The starting design was a 67-residue minibinder modelled against glucose-6-phosphate isomerase from the Parcubacteria group.

Target sequence: MIRGGSQKRNITIWEAGTVGGEYIKTYGHYHVDELDETYWILAGEGVILQQKLADPRVPDVVEEFKAIPVKAGDSVYMPPNVGHLAVNTGATWFVTADDSPVAGAGDSASMPVHADYESVKKMRGFAYYVVEKDGKPALVRNTLYKEIRHVDSGGLPISD

Starting binder: MKKRLATNNYIYNPKTGKLTKIGQNGKFAKSQEEIDKKVLAIQKKYAEGDEPVSVTYISPGVIRVLQ

Here is the predicted structure of the unmutated complex.
């Protein structure tokens, strides 16, 4: 008996809209960056943010930031050691599936790499926010980040 | 800021069609009944296979300050 190559263990559903001008995004669900996973976009459109610190002990210096626009039918690989979050930039439901293992307790005493999780909290997010400008997504710099070495904006405009 | 994100976590069992809420973070602006019905409808549309699935629902919520 052969099933397909992936197991869609988790479904995530975002309403459309903004909070304070920022599109609806995941926050308290950052995952262990020592595991990889794949996201499948089942409905709607959005943006995946990926971010890697230059040094995990230095939270305000980013080696690479990527914004990856996605739509239904797409998939995105999340490498280990890379922080990520997903943003609903569409006008309707954004629905993803992913194959990460379902955690039993949710919060264990040994959370994933401290710098990635704690640095995101300290820095109040990633290096760029995804905001609505004139009905379209744009990147706005999070000025708590001192340095961002490589930026792949995914074609999104960067607003001052 | 009076709004922040709120989340519900569920397990969906495709064999029974049952959606069981297992956790919540934050407070929703909509009733839980309305949210649960919406989540079930969406999950039924995208469910694959016959294994239970973890489901997370995210929407704008409300902040209640009791200080």
């Amino acid at each position: 008996m052969i099933r397909g190559g992936s197991q869609k263990r988790n479904i995530t559903i975002w309403e459309a809209g903004t909070v304070g001008g920022e599109y609806i995004k995941t926050y308290g669900h950052y995952h262990v960056d020592e595991l990889d996973e794949t996201y499948w976009i089942l409905a709607g459109e959005g943006v995946i943010l990926q971010q890697k610190l230059a040094d995990p002990r230095v939270p305000d210096v980013v080696e690479e930031f990527k914004a990856i626009p996605v739509k239904a039918g797409d998939s995105v690989y999340m490498p280990p050691n890379v922080g990520h979050l997903a943003v609903n930039t569409g006008a309707t439901w954004f629905v993803t599936a992913d194959d990460s293992p379902v955690a039993g307790a949710g919060d264990s005493a040994s959370m994933p790499v401290h710098a990635d999780y704690e640095s995101v909290k300290k820095m109040r997010g990633f290096a760029y926010y995804v905001v609505e400008k004139d009905g379209k997504p744009a990147l706005v710099r999070n000025t708590l980040y001192k340095e961002i070495r490589h930026v792949d904006s995914g074609g999104l405009p960067i607003s001052d | 800021m009076k709004k922040r994100l709120a989340t519900n976590n569920y397990i969906y069992n495709p064999k029974t069609g049952k959606l069981t809420k297992i956790g919540q973070n934050g407070k929703f602006a909509k009733s839980q009944e309305e949210i649960d019905k919406k989540v079930l409808a969406i999950q039924k549309k995208y469910a694959e296979g016959d294994e239970p699935v973890s489901v997370t629902y995210i929407s704008p919520g409300v902040i209640r300050v009791l200080q």

The binder's third strand paired with the target through backbone hydrogen bonds to R9, I11, I13 and E15. Its first helix lay against target I13, L42, A43, W93 and V95, while its loops reached target K8, E15, V19 and I24. All structures and outcomes here were computed, not measured. Each variant was compared with the parent, the best design up to that point.

## Variant 1

R to Y at position 4, with K to L at position 21, was predicted to enhance affinity, and this variant became the parent. Loop residue 4 only grazed target V19 before and after, and residue 21, in the second strand, stayed off the interface. The contacts did not explain the gain.

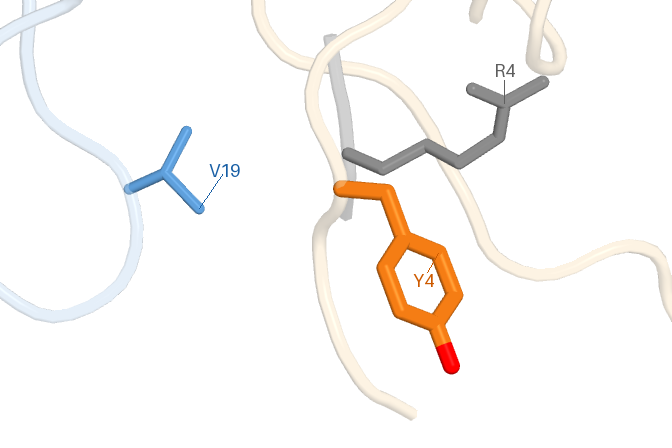
R to Y at position 4 beside target V19, with the old side chain gray, the new one orange and target residues blue. Throughout, dashed lines are the polar contacts of just the one model drawn; a bond that most other predictions lack is treated as absent in the text.

## Variant 2

K to P at position 30, with I to L at position 58, sharply decreased predicted binding. No reliable pose emerged. Loop residue K30 had only brushed target E15, whereas I58, in the pairing strand, had rested against target W14, I24 and T26. Leucine's different branching may have fitted poorly, or proline may have distorted the loop.

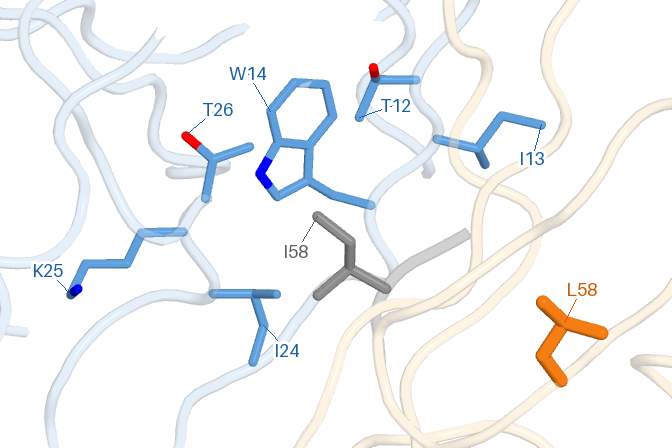
I to L at position 58, overlaid on the parent's pose, near target W14, I24 and T26.

## Variant 3

With Y to M at position 57, I to E at 58 and P to F at 60, predicted binding trailed the parent's. The pose shifted. Binder M57 reached target W93 but lacked tyrosine's hydrogen bond to target E15, and E58 lost target I24 and T26. In the adjoining loop, F60 spread across target E15 to V19, apparently without compensating.

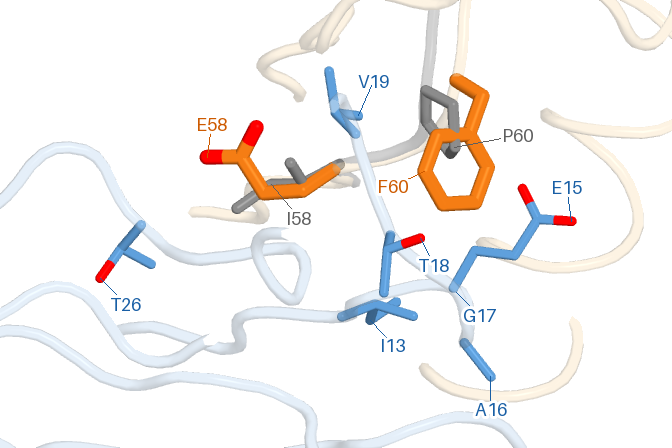
I to E at position 58 and P to F at 60, with target E15 to V19 and T26.

## Variant 4

K to E at position 3, A to P at 29 and Y to H at 46 were together strongly unfavorable for predicted binding. The binder moved, loop residue E3 lost target V19, and loop residue 29 remained off the interface. In the helix, H46 retained target L42 but lost A43 and V95, suggesting that a smaller, more polar ring covered this hydrophobic patch poorly.

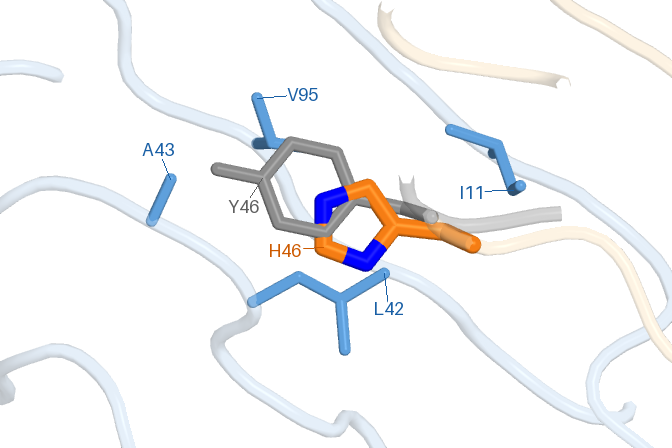
Y to H at position 46, with target L42, A43 and V95.

## Variant 5

I to Q at position 58, with S to Q at 59, gave what was predicted to be a poorer binder. Strand residue 59 still touched target E15. Binder Q58 preserved the backbone pairing but lost target W14, I24 and T26, suggesting that pairing alone could not replace nonpolar packing.

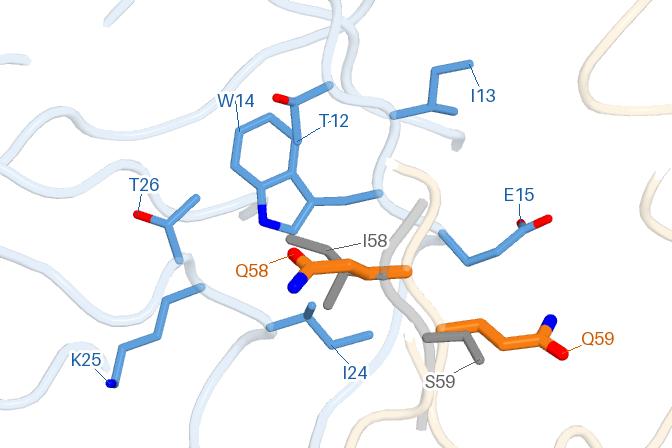
I to Q at position 58 and S to Q at 59, with target W14, E15, I24 and T26.

## Variant 6

The variant with E to Y at position 48 and Y to K at 57 was predicted to bind far more loosely. Its placement was uncertain. The substitutions removed a loop's salt bridge to target K8 and the ring lying on target I13 and E15, and either loss could have contributed.

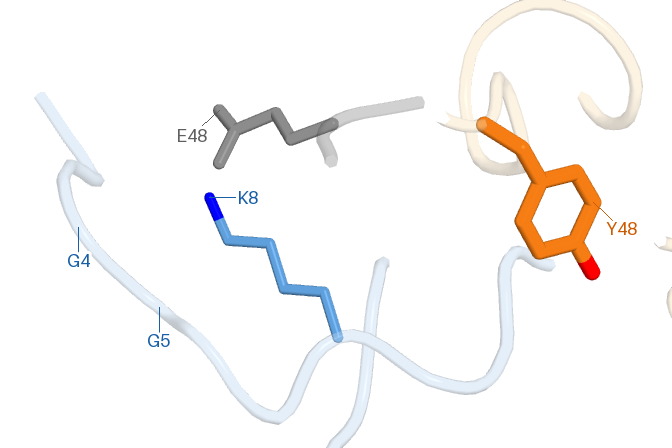
E to Y at position 48, overlaid on the parent's pose, near target K8.

## Variant 7

S to Y at position 54, V to F at 55 and Y to N at 57 greatly lowered predicted affinity. No dependable complex was modelled. New rings replaced small side chains beside target N10, I11 and I13, possibly crowding the paired strands, while asparagine offered little nonpolar surface for target I13.

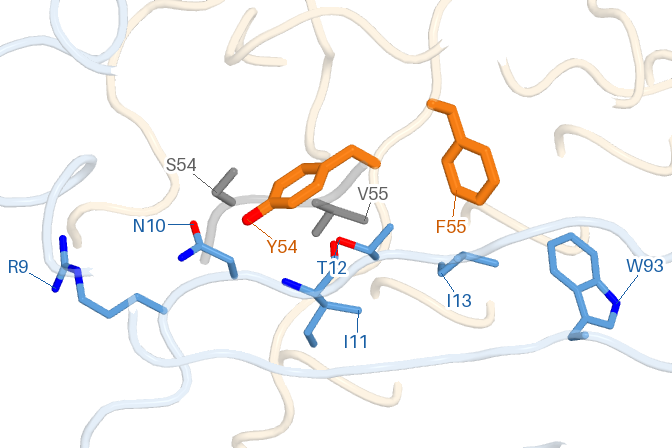
S to Y at position 54 and V to F at 55, overlaid on the parent's pose, near target N10, I11 and I13.

## Variant 8

Y to K at position 4, K to E at 38 and Y to F at 46 left predicted binding essentially unchanged, and the parent was retained. Binder K4 still grazed target V19, and helix residue 38 touched target W93 with either charge. F46 kept target L42, A43 and V95, so tyrosine's hydroxyl appeared dispensable.

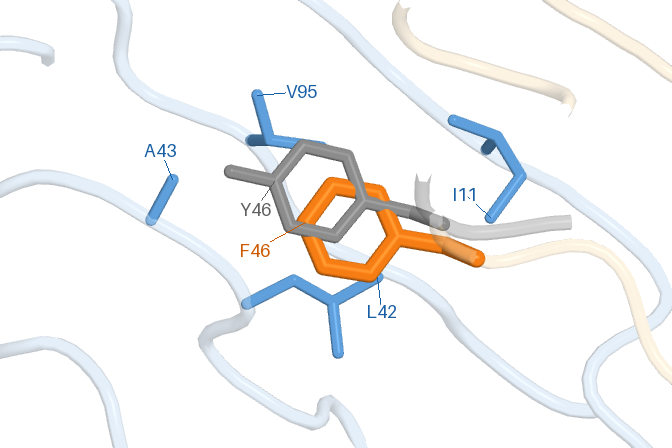
Y to F at position 46, with target L42, A43 and V95.

## Variant 9

With V to R at position 53 and Y to Q at 57, predicted binding fell far below the parent's. The pose was unresolved. Strand residue V53 had lain against target N10 and I11, and arginine there may have been repelled by nearby target K8 and R9. The ring at binder position 57 was also gone, so the cause was ambiguous.

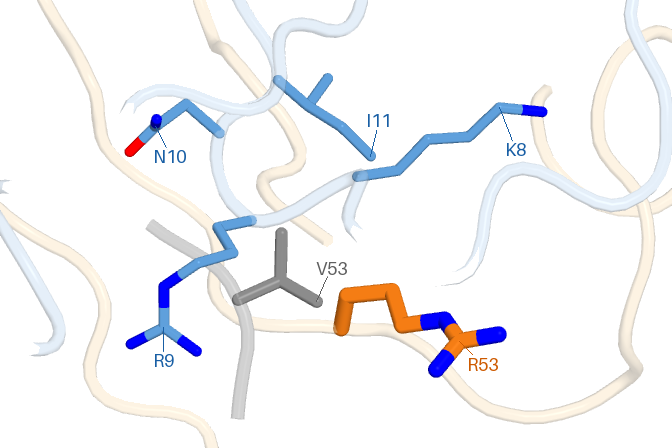
V to R at position 53, overlaid on the parent's pose, near target K8 to I11.

## Variant 10

Y to R at position 46, with S to K at 54, was highly unfavorable for predicted binding. No credible pose was found. Arginine replaced the ring covering target L42, A43 and V95, and lysine replaced the serine beside target N10. Charge on the hydrophobic patch was one plausible cause.

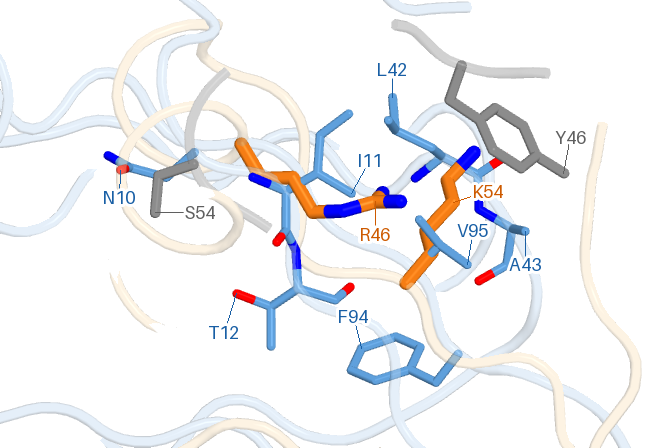
Y to R at position 46 and S to K at 54, overlaid on the parent's pose, near target N10, L42, A43 and V95.

## Variant 11

K to A at position 3, E to R at 48 and V to I at 55 gave a binder predicted to be on par with the parent, which was kept. Binder A3 loosened from target V19, R48 lost the salt bridge to target K8, and I55 sat more firmly on target I11. The bridge therefore seemed nonessential, casting more suspicion on position 57 in variant 6.

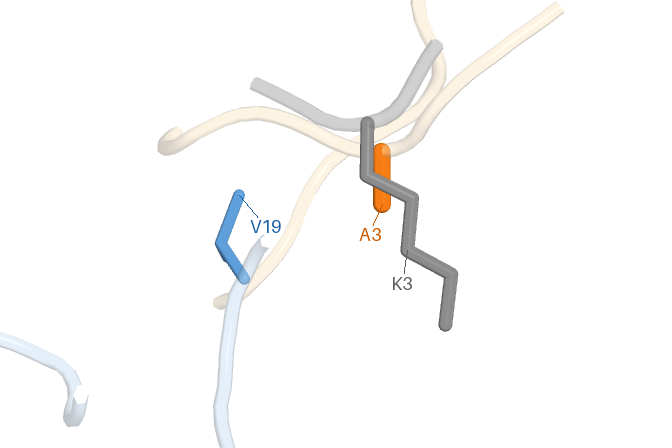
K to A at position 3, beside target V19.

## Variant 12

The variant with Q to M at position 43, S to L at 54 and Y to F at 57 was predicted to bind more tightly and became the parent. Helix residue M43 settled onto target I11, and L54 traded target N10 for V102 while keeping its backbone bonds. F57 lost the hydrogen bond to target E15 but touched I13 and W93. Added hydrophobic contact plausibly helped, although no substitution was isolated.

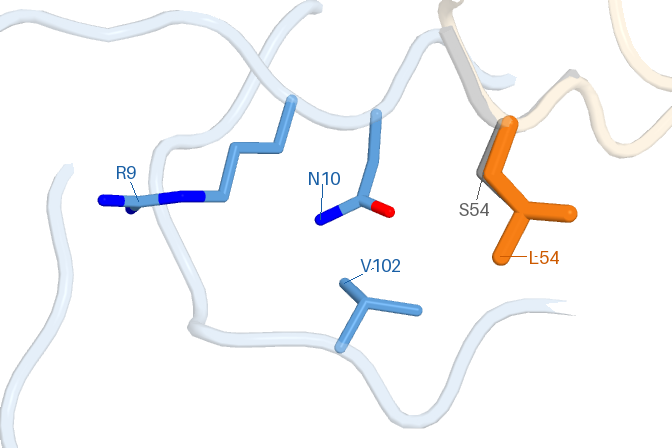
S to L at position 54, with target R9, N10 and V102.

## Variant 13

L to P at position 5, with I to E at 63, was predicted to raise affinity and was carried forward. Both lay in loops: P5 kept target I24, and E63 newly brushed target V19. Binder I58 gained target T12, and P60 exchanged target V19 for G17. Proline may have stiffened its loop, but these small changes offered no clear explanation.

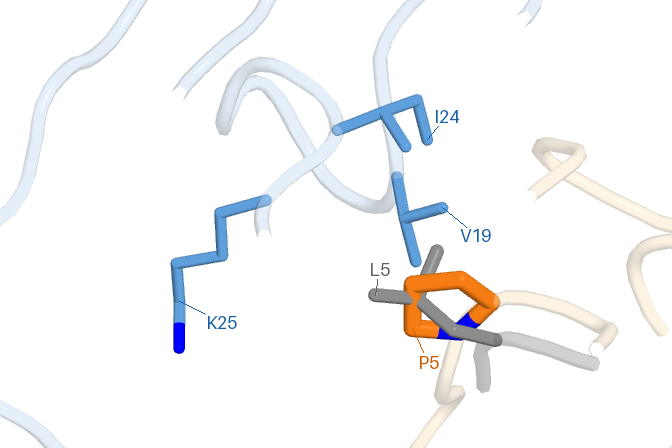
L to P at position 5, with target V19, I24 and K25.

## Variant 14

K to E at position 38, with F to Y at 57, produced no clear change in predicted binding and was not adopted. Binder residue 38 again stayed on target W93. Y57 kept the ring's contacts with target I13, E15 and W93 and restored the hydrogen bond to E15, with no evident benefit.

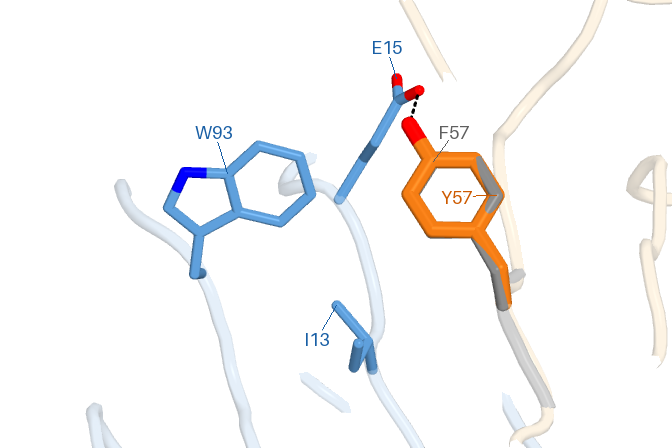
F to Y at position 57, with target I13, E15 and W93.

## Variant 15

With L to E at position 54, F to Y at 57 and P to A at 60, predicted binding was weaker than the parent's. Binder E54 left target V102 for A103, and A60 only skimmed target T18, V19 and I24, where proline had rested on G17 and I24. Y57 again bonded to target E15 and had been tolerated before, so lost packing at 54 or 60 was the likelier cause.

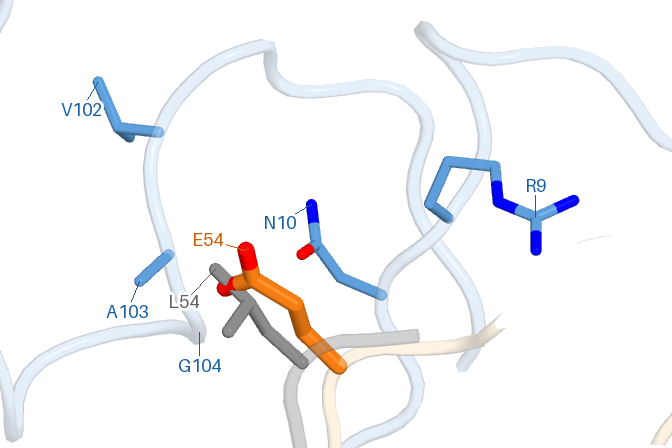
L to E at position 54, with target V102, A103 and G104.

## Variant 16

K to H at position 3, with F to Y at 57, was neutral for predicted binding, and the parent stood. Binder H3 sat closer against target V19, and Y57 again hydrogen-bonded to target E15. Neither contact appeared to add much.

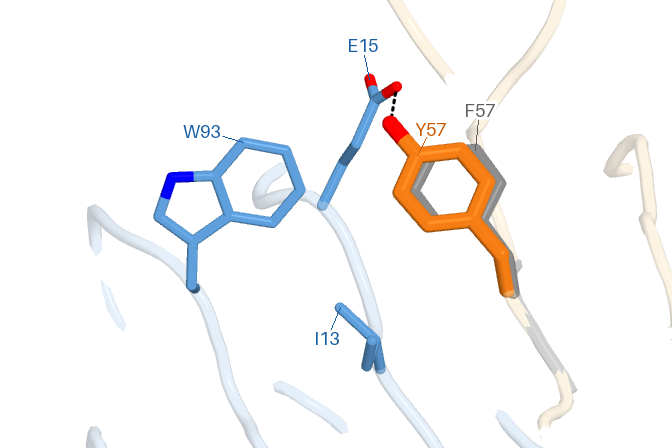
F to Y at position 57, beside target I13, E15 and W93.

## Final design and target preferences

The best design was variant 13, which also carried the substitutions of variants 1 and 12. Its interface was confidently modelled, and its predicted binding far exceeded that of the starting design.

Final binder: MKKYPATNNYIYNPKTGKLTLIGQNGKFAKSQEEIDKKVLAIMKKYAEGDEPVLVTFISPGVERVLQ

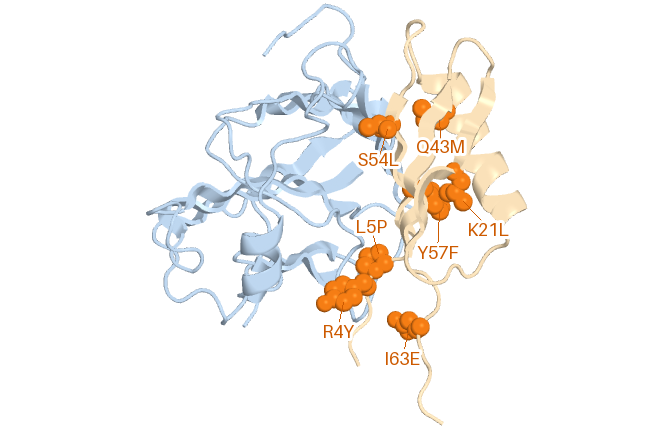
The final complex, with the target pale blue, the binder pale orange and side chains differing from the start as orange spheres.

The predictions favored a binder strand paired with target R9 to E15 and lined with hydrophobic side chains. They supported F or Y at binder position 57 over target I13 and W93, I at 58 against target W14, I24 and T26, and Y or F at 46 by target L42. The best design also placed L54 on target V102, M43 on target I11, V53 on target N10 and I11, and P5 and P60 on target I24. Binder positions 3, 38 and 48 tolerated some changes of charge.

The predictions argued against nonaromatic residues at binder position 57, replacement of I58 or P60, H or R at 46, R at 53, and charged or aromatic residues at 54. Because every variant combined substitutions, these preferences remained inferences.